Student: An arginine on one of this target's helices meets the binder through both a salt bridge and backbone hydrogen bonds. The target is a Streptomyces TetR family transcriptional regulator C-terminal domain-containing protein, and the binder is a nanobody, numbered sequentially rather than by an antibody scheme.

Target: MFYGTLDAEAPDPLRLFQLMVDHAEFNVTQPGLAQMYALLAAEACNEEHPAHAYFRDRYDRVVGFIERCLRHGVANGALRQGIDCNAVAREILAVSDGFQLQWGLSGGHWDMPGALRGYLDRLARTLTTDGRGLAVDS

Starting nanobody: EVQLVESGGGLVQPGGSLRLSCAASDYTGIIIIMGWYRQAPGKGREFVAAIFILGITNYADSVKGRFTISRDNSKNTVYLQMNSLRAEDTAVYYCAALDDTPLLLLYWGQGTQVTVSS

The two are predicted to dock like this:
């Protein structure tokens, strides 16, 4: 559901950020395999690992997806000119992965969705033409 | 719409065997990791085994040598062959799946009871 809609619409970056937070909030209510994924991704950094090509290609696809959303925001004026969209996309993914790891190590006792919302809100304030962050009027 | 449907649970004597199955119905995408967790009464959910789309497996130490995980990617189905069962293996066994979407959607089954008892 979440990703199919994103792919089809090349969404606004702030909508992508909100969907990432919503997914994190859903994910913490649904225990899962995220730790195994993180472990395999780390092991696959070895070029001889049988999953190396898979994870390399997956990371390229995910970075490319986030970058496309950012470029769409630059093109429509929601985000300022001059953004290195590839670098920002890589940073967003790195923070999301790192937060998931820390959440797993905490035994689920850290407000990872809140931390992610805070990060993406601060990031949005640096990227948007008008200095806006994520909506907080919940 | 994706649902994980477990089957194969039941009552078995110590030393016996069971084979669990879990299928991801109505799913046409890629599932990168499928696996099994278990939960005994009053305890947290415990990892049992998982299998990556390319066949790499991971087992909890408590089941190594006794349980074998496998998958059929054409059916999006994972299997757990459980041999040499012990009373400690009694639990509800949950199927889990992690898909290949950019944000990694996670799915859980409703669970199937395995009871190992004389």

How do they fit together?

Tutor: Every structure and binding effect here is a computational prediction, not a laboratory measurement. That arginine is target R58, which faces binder D100, T101 and P102 in CDR3. CDR1 and CDR2 cover a largely hydrophobic surface including target M36, Y37, L40 and Y54. Each round starts from the best design so far, the reference.

Student: Is the nanobody a worse binder after A96D and L105F?

Tutor: No, it is predicted to bind better, and this becomes the reference. In CDR3, D96 rests against target L33 as alanine does, while F105 trades target F2 and Y3 for H23. Ring-against-ring packing may help, but neither substitution is tested alone.

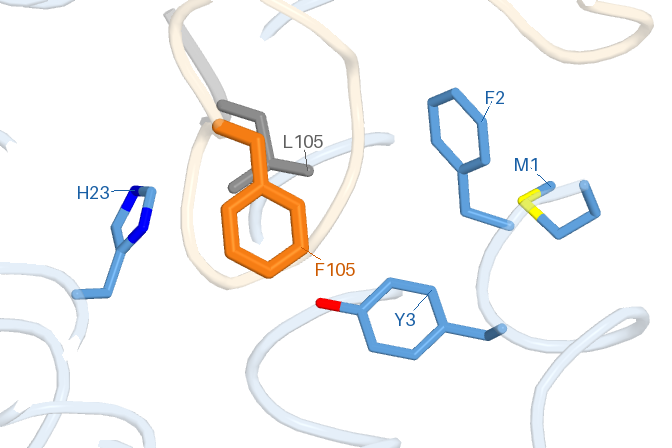
L105F near target F2, Y3 and H23, with the old side chain gray, the new one orange and target residues blue. These views use one predicted model apiece and draw its polar contacts as dashes; the text goes by what most predictions agree on, which may be fewer bonds.

Student: Are D100T and L103Q neutral for binding?

Tutor: No, they are predicted to be highly detrimental. Threonine still hydrogen-bonds to target R58, but lacks the charge behind aspartate's salt bridges with R58 and R61. Polar Q103 gives up leucine's packing against target L19, M20 and H23, and only grazes Y3. Either loss could matter.

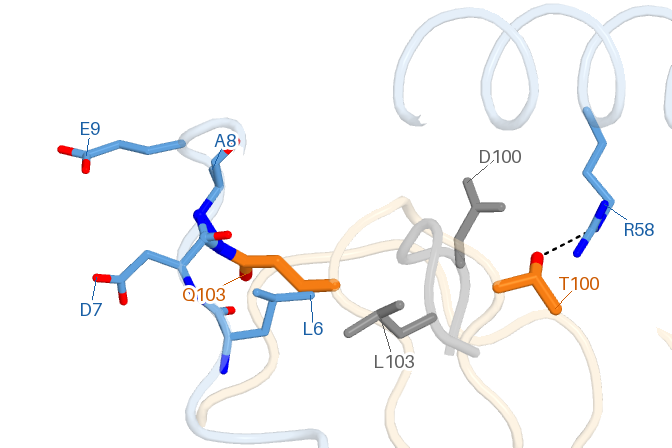
L103Q and D100T, with the old binder laid onto the new pose, near target L6, D7 and R58.

Student: Is D99R with T101G an upgrade or a downgrade?

Tutor: Neither; the prediction is a sideways move, so the reference stays. Binder position 99 has no stable target contact with either charge. G101 loses packing against target F2 but keeps the backbone hydrogen bond to R58, which needs no side chain and may explain the tolerance.

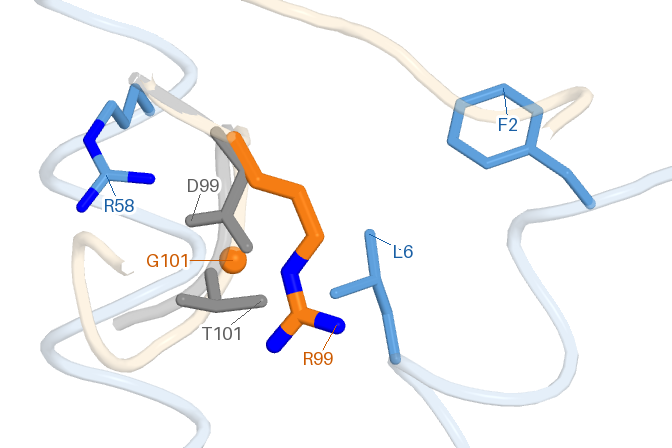
T101G and D99R with target F2, L6 and R58.

Student: Imagine the reference with only L54F and L103F changed. How would its affinity compare?

Tutor: Its predicted affinity is lower. In CDR2, F54 keeps target A51 and adds Y54. Binder F103 keeps target M20 and H23 while exchanging L19 for L16. Binder I32 loses target R58, and binder P102 loses target Y3, so the larger rings may disturb neighbouring packing.

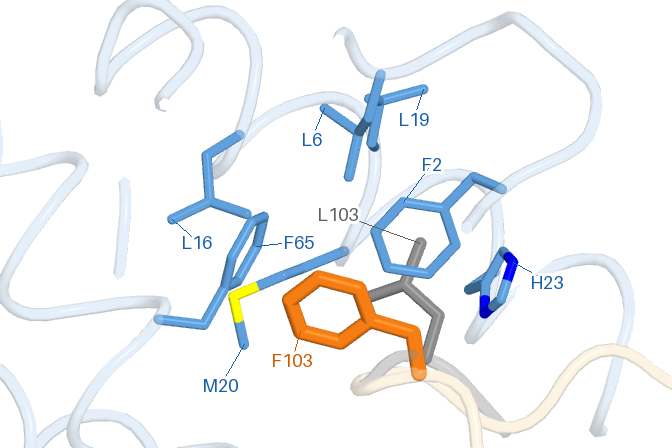
L103F with target L16, L19, M20 and H23.

Student: What's the likely effect of I30Y and P102V?

Tutor: A loss in predicted binding. In CDR1, I30 only brushes target F2, and tyrosine finds no lasting partner. Binder P102 lies against target Y3, V62 and F65, whereas valine keeps only F65. That makes the missing proline the likelier cause.

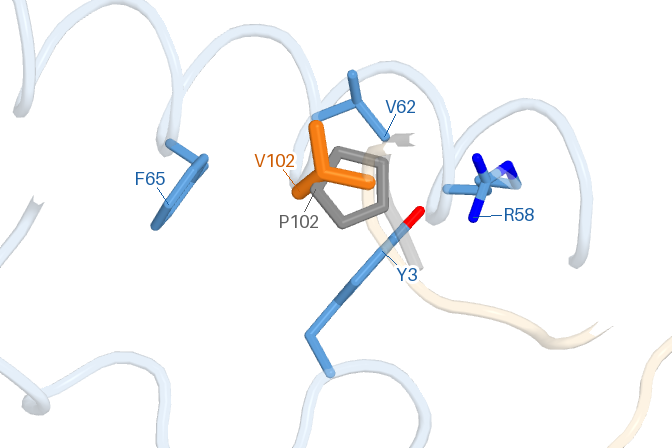
P102V with target Y3, R58, V62 and F65.

Student: Does it bind worse than the reference after D99L and P102A?

Tutor: Yes, it is expected to. Binder position 99 stays unengaged, while A102, like valine, retains only target F65. Binder D100 also loses its backbone hydrogen bond to target R58. Proline may both fill this space and hold the loop in shape.

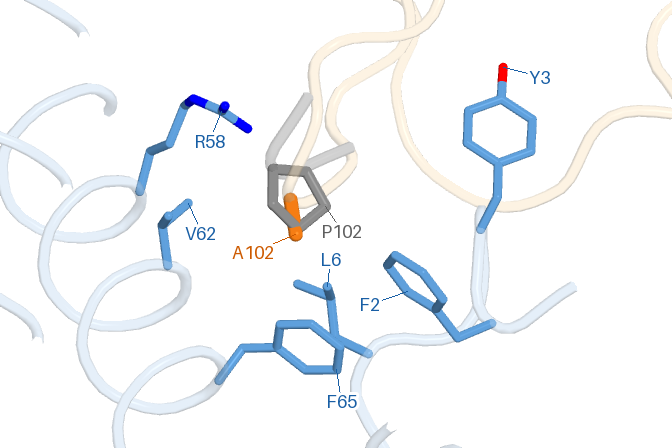
P102A with target Y3, R58, V62 and F65.

Student: Is I33L with D100P a neutral change?

Tutor: No, it is computed to be severely detrimental. In the reference, CDR1's I33 touches target L33, M36 and Y37, and binder D100 pairs with target R58 and R61. Proline removes that charge and restricts the backbone, but the variant cannot be placed reliably, so its contacts are unknown.

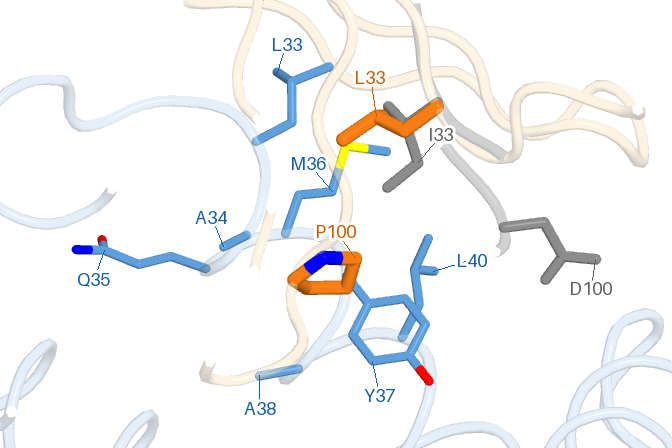
D100P and I33L, laid onto the earlier design's pose, near target L33, M36 and Y37.

Student: For binding, is D100Y with P102E an upgrade or a downgrade?

Tutor: A large predicted downgrade. Again, no trustworthy arrangement emerges. Tyrosine cannot supply aspartate's salt bridges, and glutamate brings charge to where proline meets the nonpolar target V62 and F65. Both explanations are inferred from the reference alone.

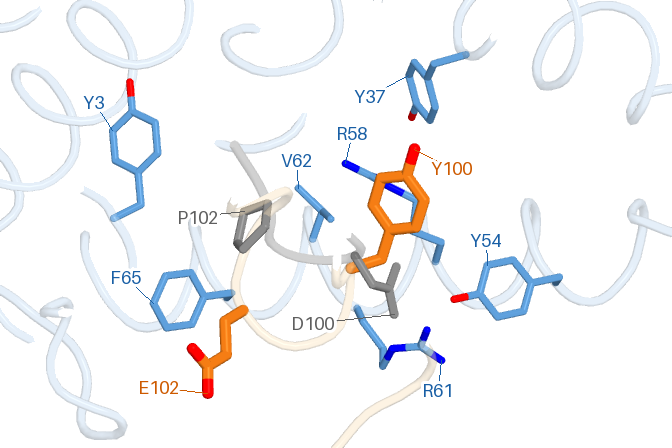
D100Y and P102E with target R58, R61, V62 and F65.

Student: Suppose only F52W and P102V differ from the reference. How does affinity compare?

Tutor: The modelled affinity is lower. In CDR2, W52 keeps phenylalanine's contacts with target L40, A51 and F55 but loses Y54. Binder V102 again loses target Y3 and V62, though its backbone bonds to R58, and the salt bridge from binder D100 to that arginine disappears. Since P102V appears in an earlier loss, tryptophan's own effect is unclear.

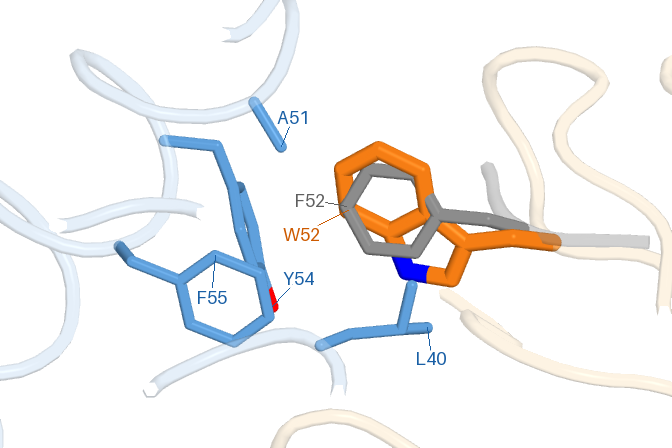
F52W with target L40, A51, Y54 and F55.

Student: What should I expect from F52L and I56Y?

Tutor: A large loss in predicted binding. Binder L52 keeps target L40 and F55 but no longer reaches A51 or Y54. Also in CDR2, position 56 shifts from target L40 to P50. The pair may leave this hydrophobic patch less well covered.

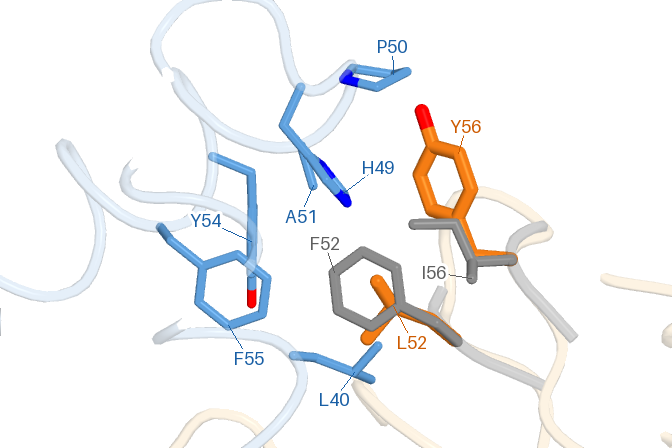
F52L and I56Y with target L40, P50, A51, Y54 and F55.

Student: Is it a worse binder after I32W and I56F?

Tutor: Yes, far worse in the prediction. In CDR1, W32 trades target Y37 and Y54 for F55, while binder F56 adds target H49 and P50. Meanwhile, binder D100 loses its hydrogen bond to target Y54 and its salt bridge with R58. The added bulk may displace these polar interactions.

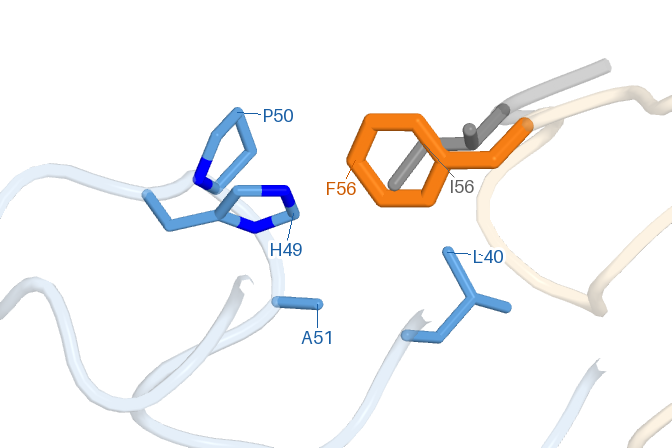
I56F with target L40, H49, P50 and A51.

Student: Are L54G and L104P neutral as far as binding goes?

Tutor: No, they are predicted to be beneficial, and both enter the reference. Binder G54 gives up target A51 and just skims P50. In CDR3, P104 keeps target Y37, leaves R58 and gains a backbone hydrogen bond to N27. Binder I30 and I53 now reach target Y54. Proline may steady CDR3, or glycine may let CDR2 settle; this round cannot separate them.

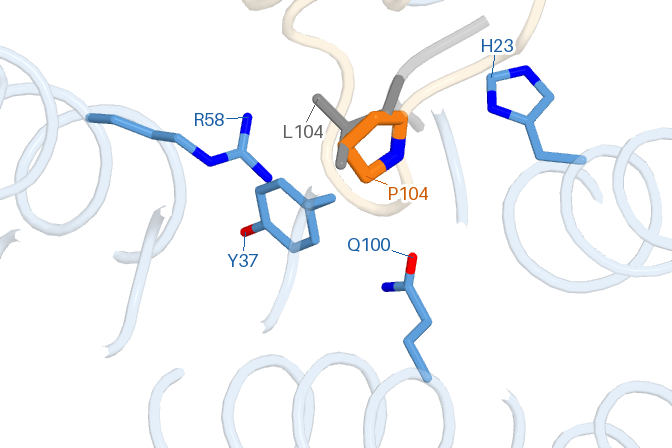
L104P with target H23, Y37, R58 and Q100.

Student: Is the I56T and P104R variant an upgrade or a downgrade?

Tutor: A steep downgrade in computed binding. Binder T56 loses isoleucine's packing against target H49 and P50. Binder R104 gains a salt bridge with target D97 and a hydrogen bond to Q100, but loses the N27 bond and sits near the positive R58. Repulsion and lost packing may outweigh the gains.

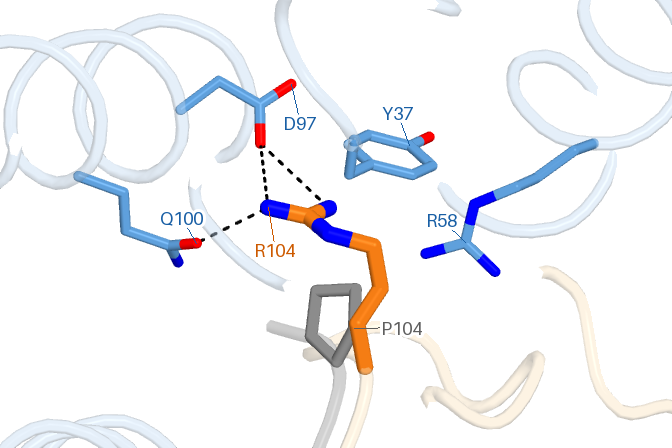
P104R with target Y37, R58, D97 and Q100.

Student: Picture a version differing only by I32L and T101D. How would its affinity compare?

Tutor: It is predicted to be much lower. Binder L32 keeps target Y37 and Y54 but loses R58. In this reference, T101 lies against target Y3 and H23 and hydrogen-bonds to H23; aspartate retains only the backbone bond to target R58. A charged group may suit that spot poorly.

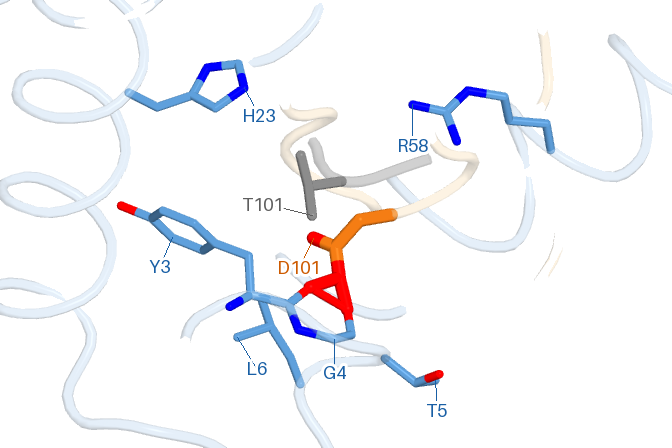
T101D with target Y3, H23 and R58.

Student: What's the likely effect of I32E and L103Y?

Tutor: Binding is expected to fall. Binder E32 gains a salt bridge with target R58 and a hydrogen bond to Y54, but leaves Y37. Binder Y103 swaps target Q100 for S96 and L116, and binder I33 loses target M36 and L40. Burying polar groups may cost more than the new bonds repay.

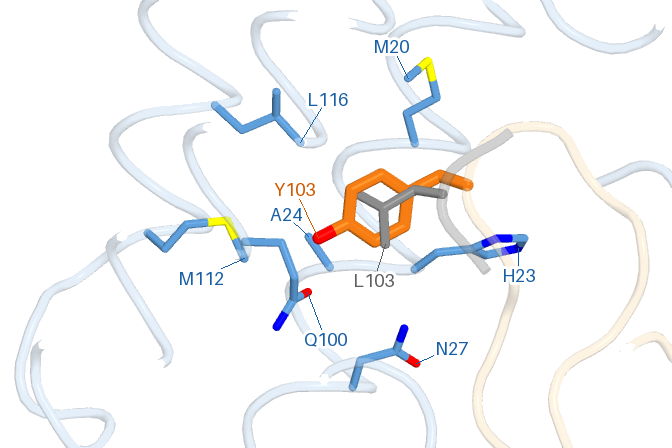
L103Y with target M20, H23, A24, Q100 and L116.

Student: Is binding worse after I56V and F105L?

Tutor: No, it is predicted to improve, making this the reference. Binder V56 keeps target P50 but drops H49, and the restored L105 touches target H23 and F26 just as phenylalanine does. Those contacts hardly explain the gain. Elsewhere, binder R45 reaches target Q30 and binder L106 adds target P31 and A34, which may contribute.

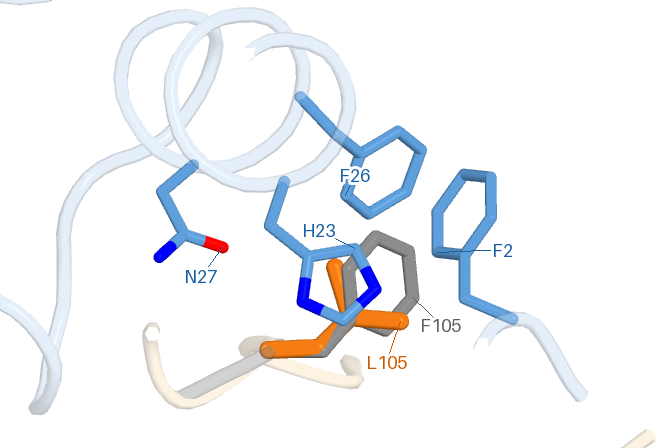
F105L with target F2, H23, F26 and N27.

Student: Is L98M with P104I neutral?

Tutor: No, it is modelled as strongly detrimental. In CDR3, M98 keeps target Y37 but moves from A34 to L33. Binder I104 touches target R58 and loses the backbone bond to N27. Leucine and arginine at 104 also lack that bond, suggesting proline favors a useful loop shape, though L98M may share the blame.

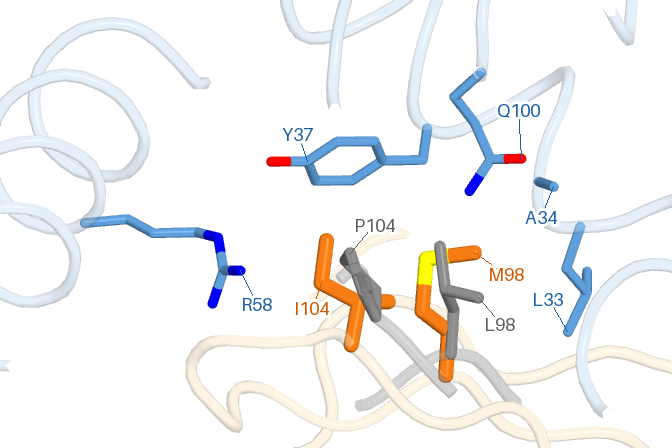
P104I and L98M with target L33, A34, Y37 and R58.

Student: Are I32L and L105K an upgrade or a downgrade?

Tutor: Neither; predicted binding is about the same, and the reference stands. Binder L32 exchanges target R58 for F55, while binder K105 keeps target H23 but loses F26. Since I32L is tolerated here, T101D looks the likelier cause of their earlier joint loss, although the reference differs.

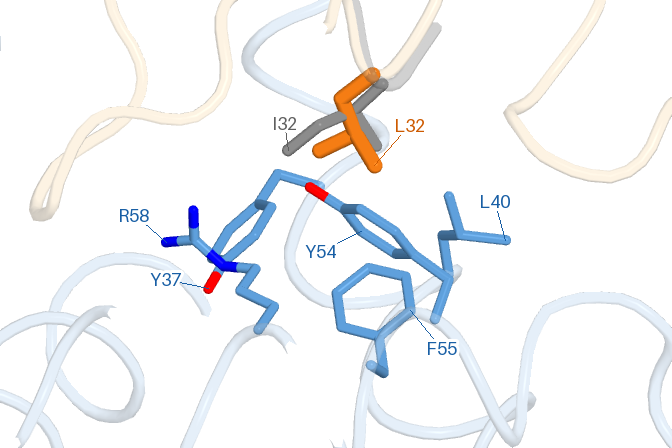
I32L with target Y37, Y54, F55 and R58.

Student: Which design comes out best overall?

Tutor: The one carrying L54G, I56V, A96D and L104P, with position 105 back at leucine. It is predicted to bind far better than the start, and its interface is modelled with confidence.

Final nanobody: EVQLVESGGGLVQPGGSLRLSCAASDYTGIIIIMGWYRQAPGKGREFVAAIFIGGVTNYADSVKGRFTISRDNSKNTVYLQMNSLRAEDTAVYYCDALDDTPLPLLYWGQGTQVTVSS

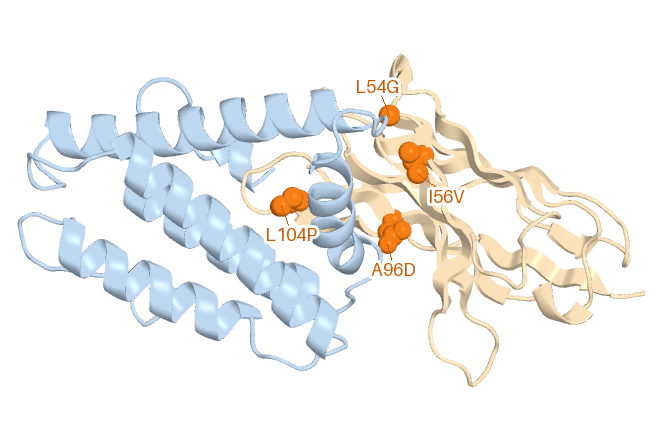
The whole final complex, with the target pale blue, the binder pale orange and side chains that differ from the start as orange spheres.

Student: So what does this target want from a binder?

Tutor: The predictions favor a CDR3 with aspartate at 100 facing target R58, R61 and Y54, proline at 102 against target V62, and leucine at 103 against target M20 and H23. They also favor proline at 104, with its backbone bonded to target N27. Around these, they favor hydrophobic binder residues, I32, I33, F52 and L98, over target M36, Y37, L40 and Y54, with glycine at binder position 54 and compact, nonpolar valine at 56. Binder positions 99 and 105 appear more forgiving.

They disfavor replacing the binder's D100 or either proline, and putting aspartate at 101, arginine at 104, aromatic or polar residues at 56 or 103, or tryptophan or glutamate at 32. Because the substitutions come in pairs, each single-position preference remains an inference.